The binder covers a surface of phosphatidylethanolamine-binding protein that is built almost entirely from loops. These loops mix glycine and proline with polar and charged side chains, and a strand adds a tryptophan to the site. The binder is an antibody Fv, with a heavy variable domain (VH) and a light variable domain (VL). None of the designs has been made or assayed, so every structure and binding effect here is a prediction.

Target sequence: MELTSTAFRHEARIPSKYTCDGTEVSPPLQIAGIPADTAALALIVEDPDAPRGTWDHWVVYDIPVTTSIPEGVESIGTTGVSTGGEQGYESPCPPSGSHRYVFTIYALDSTLGLGPGANKVALLAAMEGHVLASATLLGRYSR

Starting Fv sequence: VH: QVQLVQSGAEVKKPGSSVKVSCKASGGSFNLRSIHWVRQAPGQGLEWIGRIGIRYGIINYNQKFKGRATITADKSTSTAYMELSSLRSEDTAVYYCARPQYGGVRETAYWGQGTLVTVSS VL: QIQLTQSPSSLSASVGDRVTITCSASSSIRSVYWYQQKPGKAPKAWIYFTDYLVSGVPSRFSGSGSGTDYTLTISSLQPEDFATYYCQQALNLPATFGGGTKVEIK

Predicted starting complex, target first:
């Protein structure tokens, strides 16, 4: 399983378009090698370098199996809540220094049935024992 | 540079409603939450609620749920807060604000405030 | 709902004094935000995420804390610093403010 973007390479800078210094739309994502028995996908985007602990930027679950998530997608699956209280993509906006932004896609053997607004902790608990595969894409951004 | 410009002061009778506007200029309106906060004369700050502009998600302080209605119009870059069933205790300056997120996303800004006076 | 208790509610100080304002939360929170408000003016964002200064805030201001106990410190009070300071938590809705600390000239 592999997660990529046409907008930036693994470990490269995220274009400002997808950050608080631009239009703040979500980046396009491509997913390859999805296991045949996959029933749904989940996506988590996190900043592990955020002050005072990891900042969750995007939490989405019960995503129908797809190989492409378009730029600026308005809705896929069921939207959870970011650390900043946004339901949807909360763009990178590091207060200082260069931060890592980790996009993780999960292939799951079932839908989870969580309602809208679940946080990352609830999503991780619900995925326990359902993960068939996962992949990461790392982007960096500094201001 | 982001600026939040609010509608003018209002004098209201008990039992009526007020709708305060908050127009954003400079920067991207639909990219951030707008918060509503009030301050009664000589008192501290009290959070009313917020709207996430991009996805339309609204959260209210339970104290105001049922009386407060927060909306936004992306086409005019304007957020609104309506408070119904007004009482004299609702006399306050009402502020809209954009929060400071994890950095220099744009300096967090408060509107100039809207005085709402509720008197008979 | 998380309650924030600021202490003191007011203080009198002279130019050049070191001033410390505390903000105590009813349960553990991730961070606090600080606002400065002058009479008749809207609050201004001052410190975010506990210890990051908003652009343009003088370096004599600092923030610290974790868990339930947070502080704002002014290392050498200046005439323009006489104001009311509020702490806020916003990551556990409903967002809540401390009662404010008025800093007055002695």
């Amino acid at each position: 399983m592999e997660l990529t973007s046409t907008a930036f390479r693994h470990e490269a800078r995220i274009p400002s378009k997808y950050t608080c210094d631009g239009t703040e739309v979500s980046p396009p994502l491509q997913i390859a090698g999805i296991p045949a028995d996959t029933a749904a996908l989940a996506l988590i985007v996190e900043d592990p370098d955020a002050p005072r602990g990891t900042w969750d930027h995007w939490v989405v679950y019960d995503i129908p199996v797809t190989t492409s998530i378009p730029e600026g997608v308005e809705s896929i699956g069921t939207t959870g809540v970011s650390t900043g209280g946004e339901q949807g993509y909360e763009s990178p906006c590091p207060p200082s220094g260069s931060h890592r932004y980790v996009f993780t896609i999960y292939a799951l053997d079932s839908t989870l049935g969580l309602g809208p607004g679940a946080n990352k902790v609830a999503l991780l608990a619900a995925m326990e024992g359902h993960v068939l595969a996962s992949a990461t894409l790392l982007g960096r951004y500094s201001r | 540079q982001v600026q939040l410009v609010q509608s003018g002061a209002e004098v209201k009778k008990p039992g009526s409603s007020v709708k305060v506007s908050c127009k954003a200029s400079g920067g991207s309106f639909n990219l951030r939450s707008i918060h509503w906060v009030r301050q009664a004369p000589g008192q501290g700050l009290e959070w009313i609620g917020r709207i996430g502009i991009r996805y339309g998600i609204i959260n209210y302080n339970q104290k105001f749920k049922g009386r407060a209605t927060i909306t936004a119009d992306k086409s005019t870059s304007t957020a609104y807060m309506e408070l119904s069933s007004l009482r004299s205790e609702d006399t306050a300056v009402y502020y809209c604000a954009r929060p400071q997120y994890g950095g220099v996303r744009e300096t967090a800004y408060w509107g100039q405030g809207t005085l709402v006076t509720v008197s008979s | 709902q998380i309650q924030l208790t600021q202490s003191p509610s007011s203080l009198s100080a002279s130019v050049g004094d070191r001033v410390t304002i505390t903000c105590s939360a009813s349960s553990s929170i991730r961070s606090v935000y600080w606002y400065q408000q002058k009479p008749g003016k809207a609050p201004k964002a001052w410190i975010y995420f506990t210890d990051y200064l908003v652009s343009g805030v003088p370096s004599r201001f600092s923030g610290s804390g974790s868990g339930t106990d947070y502080t704002l410190t002014i290392s050498s009070l200046q005439p323009e610093d006489f104001a009311t300071y509020y702490c806020q938590q916003a990551l556990n809705l409903p967002a809540t403010f401390g009662g404010g600390t008025k800093v007055e000239i002695k």

Residues are numbered sequentially along each chain, without an antibody numbering scheme, and binder residues carry the prefix VH or VL. Each mutant is compared with the parent sequence, the best design up to that point.

In the starting model, CDR-H1 meets target E24 and E86, CDR-H2 lies against target Q87 and G88, and VH Y101 of CDR-H3 reaches target E90. VL covers the target segment from P51 to W55, together with P95.

The double mutant VH R50Q with VL F49N is disfavored by the calculation. In the parent sequence, VH R50 of CDR-H2 only grazes target G85 and E86, while VL F49 of CDR-L2 rests against target W55. The mutant has no reliable modelled position on the target, so its contacts are unknown. Losing a positive charge near a glutamate could be costly, as could replacing an aromatic ring with a small amide beside a tryptophan, but the two effects cannot be separated.

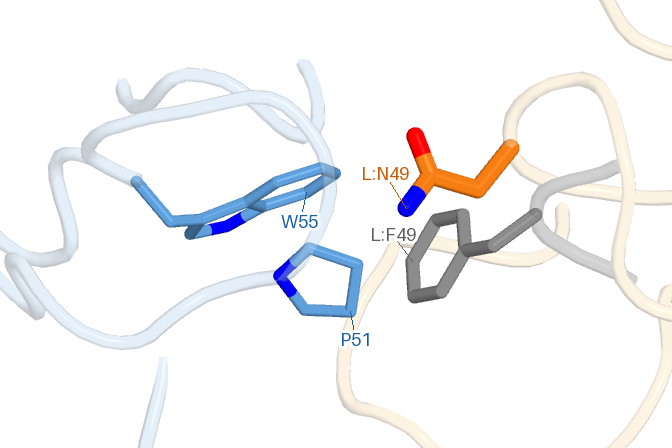
VL F49N beside target P51 and W55, with the old side chain in gray, the new one in orange and target residues in blue. Throughout, dashed lines are the polar contacts of just the one model drawn; the discussion ignores those that don't recur across predictions.

The calculation also disfavors VH R54Y. This CDR-H2 arginine makes only marginal contact with target E24, V25 and Y89, and the tyrosine mutant cannot be placed with confidence. Such light contacts explain little, although a positive charge may be useful near the acidic target residues E24 and E74.

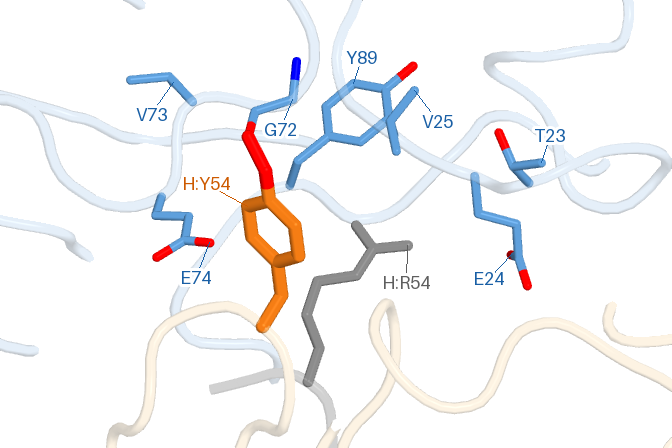
VH R54Y with the surrounding target residues, including E24, V25, E74 and Y89.

VL F49R, made alone, is disfavored. It removes the phenyl ring that lies against target W55, and no dependable model shows what the arginine does instead. A flexible, charged side chain is probably a poor substitute for a flat ring against the indole, and it also adds positive charge in the neighborhood of target R52.

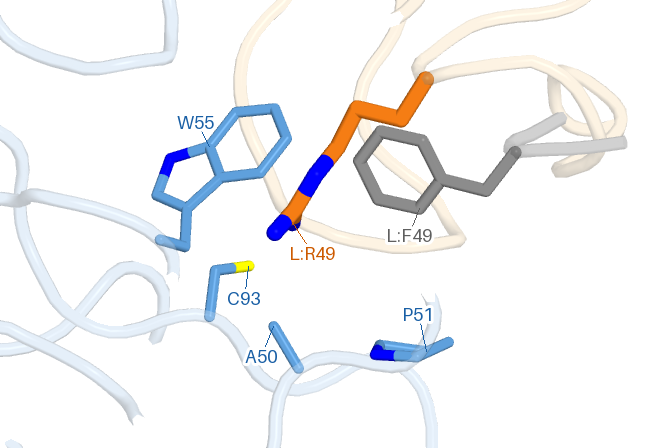
VL F49R with target A50, P51, W55 and C93.

In CDR-L1, VL R30F is disfavored by the calculation. The parent arginine hydrogen-bonds to the backbone of target R52, G53 and T54, and lies along R52, G53 and W55. The mutant's binding geometry is uncertain. Phenylalanine could in principle contact a tryptophan, but its side chain cannot donate hydrogen bonds to the loop, which may account for the result.

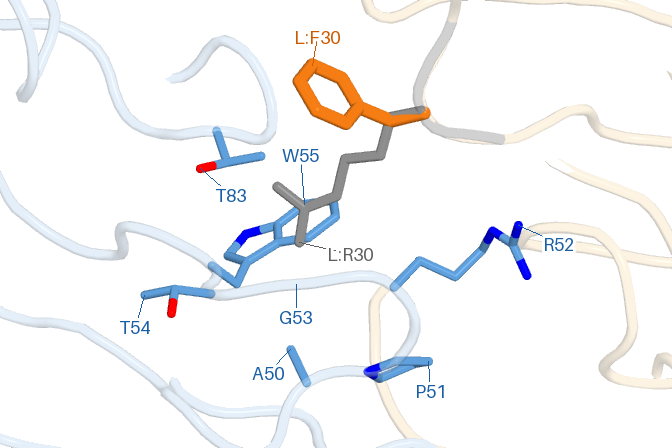
VL F49's neighboring loop, CDR-L1, with VL R30F overlaid on the parent pose beside target A50 to W55 and T83.

Combining VH R32Y with VL D51Y gives a disfavored mutant. VH R32 of CDR-H1 forms a salt bridge with target E24 in the parent sequence, and VL D51 of CDR-L2 sits just within reach of target R52. Each mutation replaces a charge that complements the target with a bulky neutral ring. Loss of the salt bridge is a plausible cause, but the mutant yields no trustworthy complex and neither mutation is examined alone.

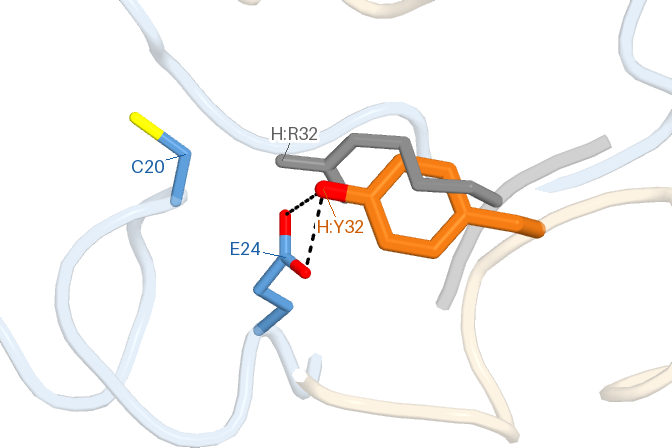
VH R32Y with target C20 and E24.

At the adjacent CDR-H1 position, the calculation disfavors VH L31Y. The leucine sits against target E24, whereas the placement of the tyrosine mutant is unresolved. The longer, more rigid side chain may not fit against this target loop.

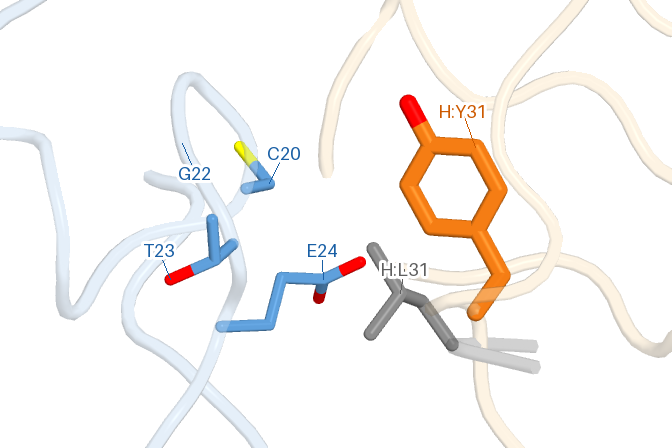
VH L31Y with target C20, G22, T23 and E24.

VL F49H is neither favored nor disfavored, and the parent sequence is retained. Histidine lies against target W55 as phenylalanine does. Elsewhere, VH Y101 gains contact with target E86, and VL R30 loses its packing against target G53. Set beside the arginine mutant and the double mutant containing asparagine, this suggests that the position needs a flat aromatic ring and tolerates some polarity within it.

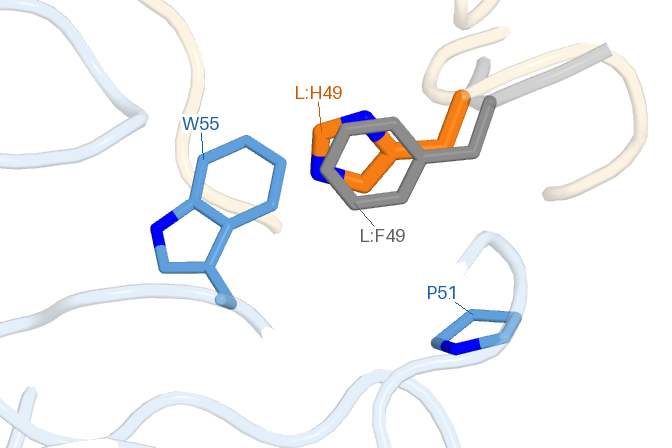
VL F49H with target P51 and W55.

The calculation disfavors VL R30P. Proline can reproduce neither the arginine's hydrogen bonds to the target backbone from R52 to T54 nor its long reach toward target W55, and it may also constrain CDR-L1. These explanations rest on the parent model, because the mutant has no well-defined docked arrangement.

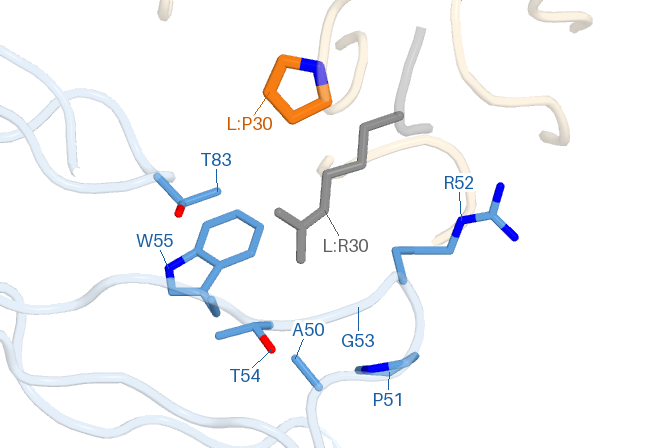
VL R30P with target A50 to W55 and T83.

VH Y55H together with VL R30K is disfavored. In the parent sequence, VH Y55 of CDR-H2 covers target Q87 and G88, while VL R30 engages the backbone around target G53. Both mutations are fairly conservative, yet histidine offers less surface than tyrosine, and lysine lacks the planar array of hydrogen-bond donors found in arginine. Either difference could matter, and the mutant complex is too uncertain to distinguish them.

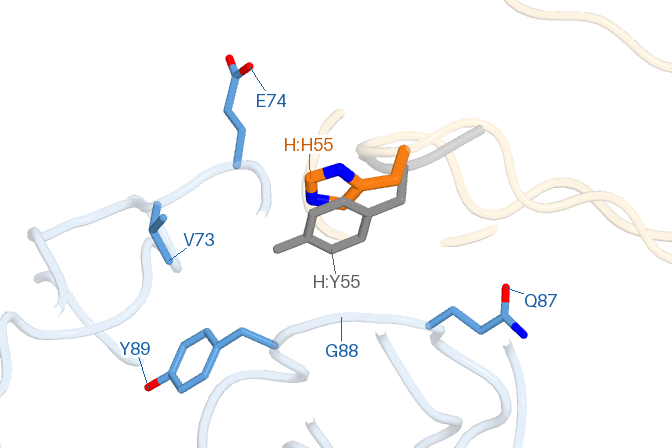
VH Y55H overlaid on the parent pose, with target V73, E74, Q87, G88 and Y89.

VH I57L together with VL R30S is favored, and this mutant becomes the parent sequence. In CDR-H2, VH L57 keeps the contact that isoleucine makes with target Q87 and adds a backbone hydrogen bond to it. VL S30 gives up the arginine's hydrogen bonds and packing, leaving only a glancing contact with target R52. Elsewhere, VH Y101 gains contact with target G84, and the framework residue VL G65 loses its backbone hydrogen bond to target R52. The different branching of leucine may let CDR-H2 settle well enough to outweigh the losses in VL, but the gain can be assigned only to the pair.

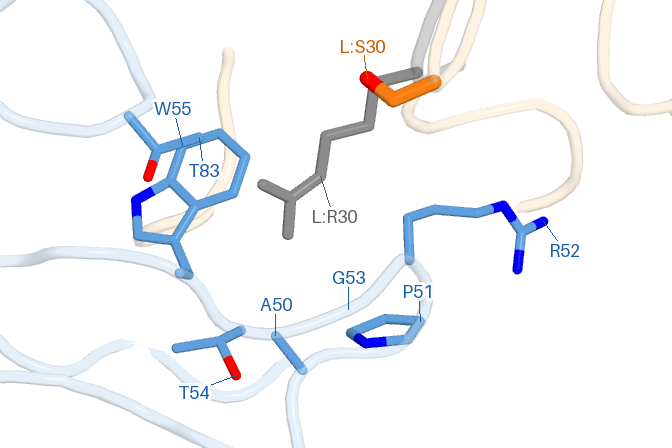
VL R30S with target A50 to W55 and T83.

On this new parent sequence, VL D51W is strongly disfavored. VL D51 now forms a salt bridge with target R52, and the tryptophan mutant gives no reliable model of the complex. The likely penalty is the loss of that charge pair, perhaps compounded by the difficulty of fitting an indole into the space of an aspartate.

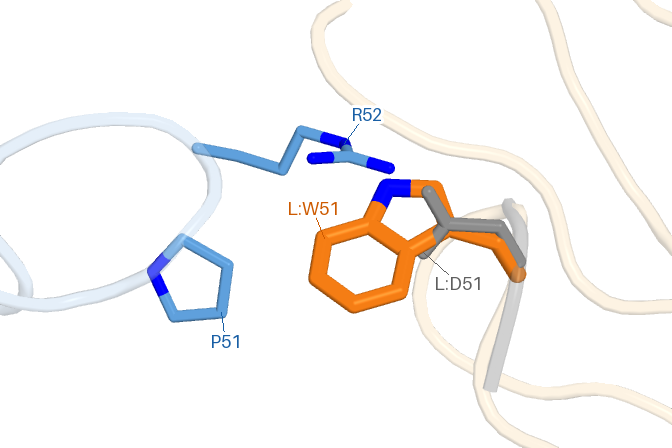
VL D51W overlaid on the parent pose, with target P51 and R52.

The calculation strongly disfavors VL S31A in CDR-L1. The serine only brushes target R52, and the alanine mutant's contacts cannot be established. A polar group may be preferred next to the arginine, but the modelled contacts do not explain so large an effect.

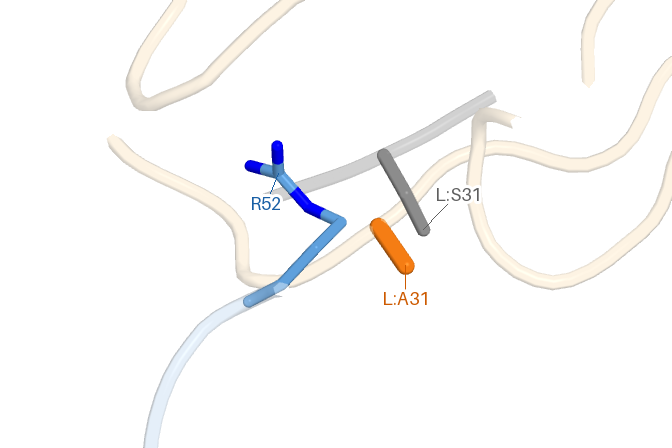
VL S31A with target R52.

At the same position, VL S31D is favored and is carried forward. Where serine makes slight contact, aspartate lies against target R52 and forms a salt bridge with it. VH Y101 also gains a hydrogen bond to the backbone of target E90 and loses its contact with target G84. The order of preference, aspartate over serine over alanine, is consistent with a site that rewards a polar partner for the arginine, especially a negatively charged one.

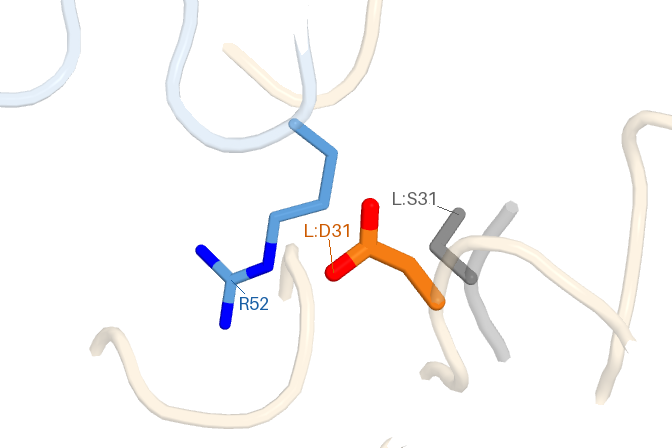
VL S31D with target R52.

VL S30R, which restores the starting residue, is strongly favored by the calculation and enters the parent sequence. Serine scarcely reaches target R52, whereas arginine extends along target R52 and W55 and hydrogen-bonds to the backbone of G53 and T54. These gains appear to outweigh losses in CDR-H3, where VH Y101 gives up its hydrogen bond to target E90 and VH V104 its contact with target P95. The result suggests that the earlier pairing of VH I57L with VL R30S is favored despite the serine, although VL D31 is absent from that comparison.

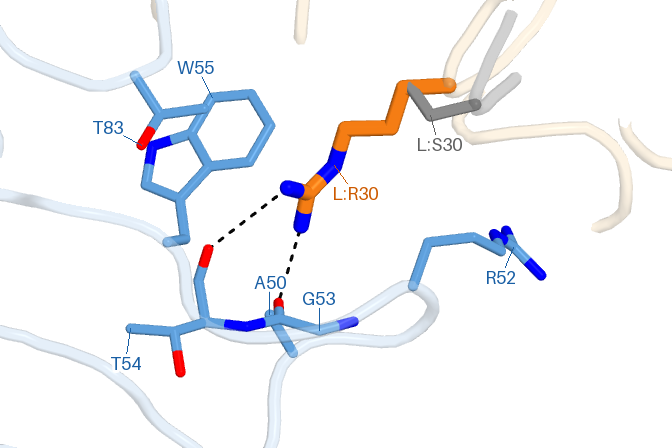
VL S30R with target A50, R52, G53, T54, W55 and T83.

Against this parent sequence, VL R30Q is strongly disfavored. Glutamine still touches target R52, but the contact with target W55 and the hydrogen bonds to the G53 and T54 backbone disappear. A polar side chain with a hydrogen-bond donor is apparently not enough, and the length and guanidinium group of arginine seem to be what suit this loop.

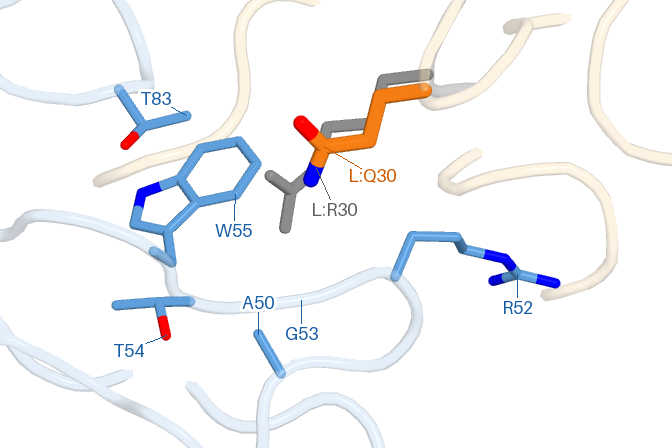
VL R30Q with target A50, R52, G53, T54, W55 and T83.

The CDR-L2 mutation VL T50D is disfavored by the calculation. Threonine lies at the fringe of target R52, and aspartate makes closer contact and forms a salt bridge with it. At the same time, VL D31 loses its salt bridge to that arginine and VL F49 loses its backbone hydrogen bond to it. The added carboxylate probably competes for a side chain that VL D31 and VL D51 already engage, so the new interaction comes at the expense of existing ones.

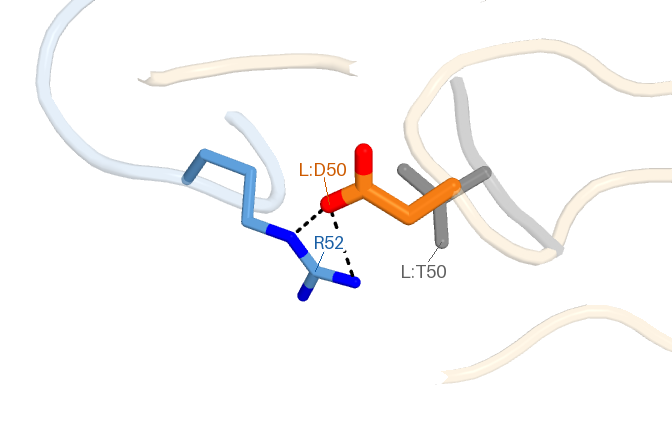
VL T50D with target R52.

The best design of the series carries VH I57L and VL S31D, with arginine at VL position 30 as in the starting sequence. The calculation strongly favors it over the start, and its interface is predicted with confidence.

Final Fv sequence: VH: QVQLVQSGAEVKKPGSSVKVSCKASGGSFNLRSIHWVRQAPGQGLEWIGRIGIRYGLINYNQKFKGRATITADKSTSTAYMELSSLRSEDTAVYYCARPQYGGVRETAYWGQGTLVTVSS VL: QIQLTQSPSSLSASVGDRVTITCSASSSIRDVYWYQQKPGKAPKAWIYFTDYLVSGVPSRFSGSGSGTDYTLTISSLQPEDFATYYCQQALNLPATFGGGTKVEIK

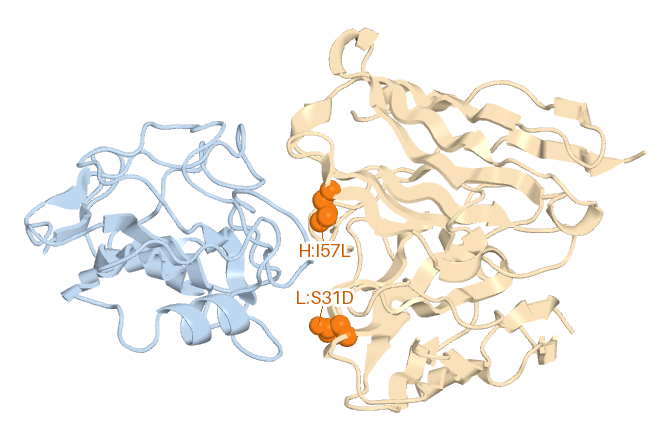
The whole final complex, with the target in pale blue, the binder in pale orange and the side chains that differ from the start as orange spheres.

On the VL side, the predictions favor a binder organized around target R52 and W55. Aspartates at VL 31 and VL 51 pair with the charge of R52, while an arginine at VL 30 lies along R52 and W55 and hydrogen-bonds to the backbone between them. VL 49 is best served by an aromatic ring against target W55, with phenylalanine and histidine about equal. In the final model, VL L91 also contacts target W55, VL Y48 and VL F49 meet target P95, and VL Y52 spans target P51 and P95.

On the VH side, the predictions favor keeping arginines opposite the target's glutamates. VH R32 pairs with target E24, VH R50 with E86 and VH R54 with E74, although only VH R54 is mutated in isolation. VH S33 adds a hydrogen bond to target E86, and VH E106 forms a salt bridge with target R143. The preferred design has leucine at VH 31 against target E24, leucine at VH 57 against Q87, and tyrosine at VH 55 across E74, Q87 and G88.

The predictions argue against placing bulky aromatic residues at the charge-paired positions or at VH 31, and against arginine at VL 49, alanine at VL 31 or replacing the arginine at VL 30 on its own. They also disfavor a further acid at VL 50, where target R52 already has partners.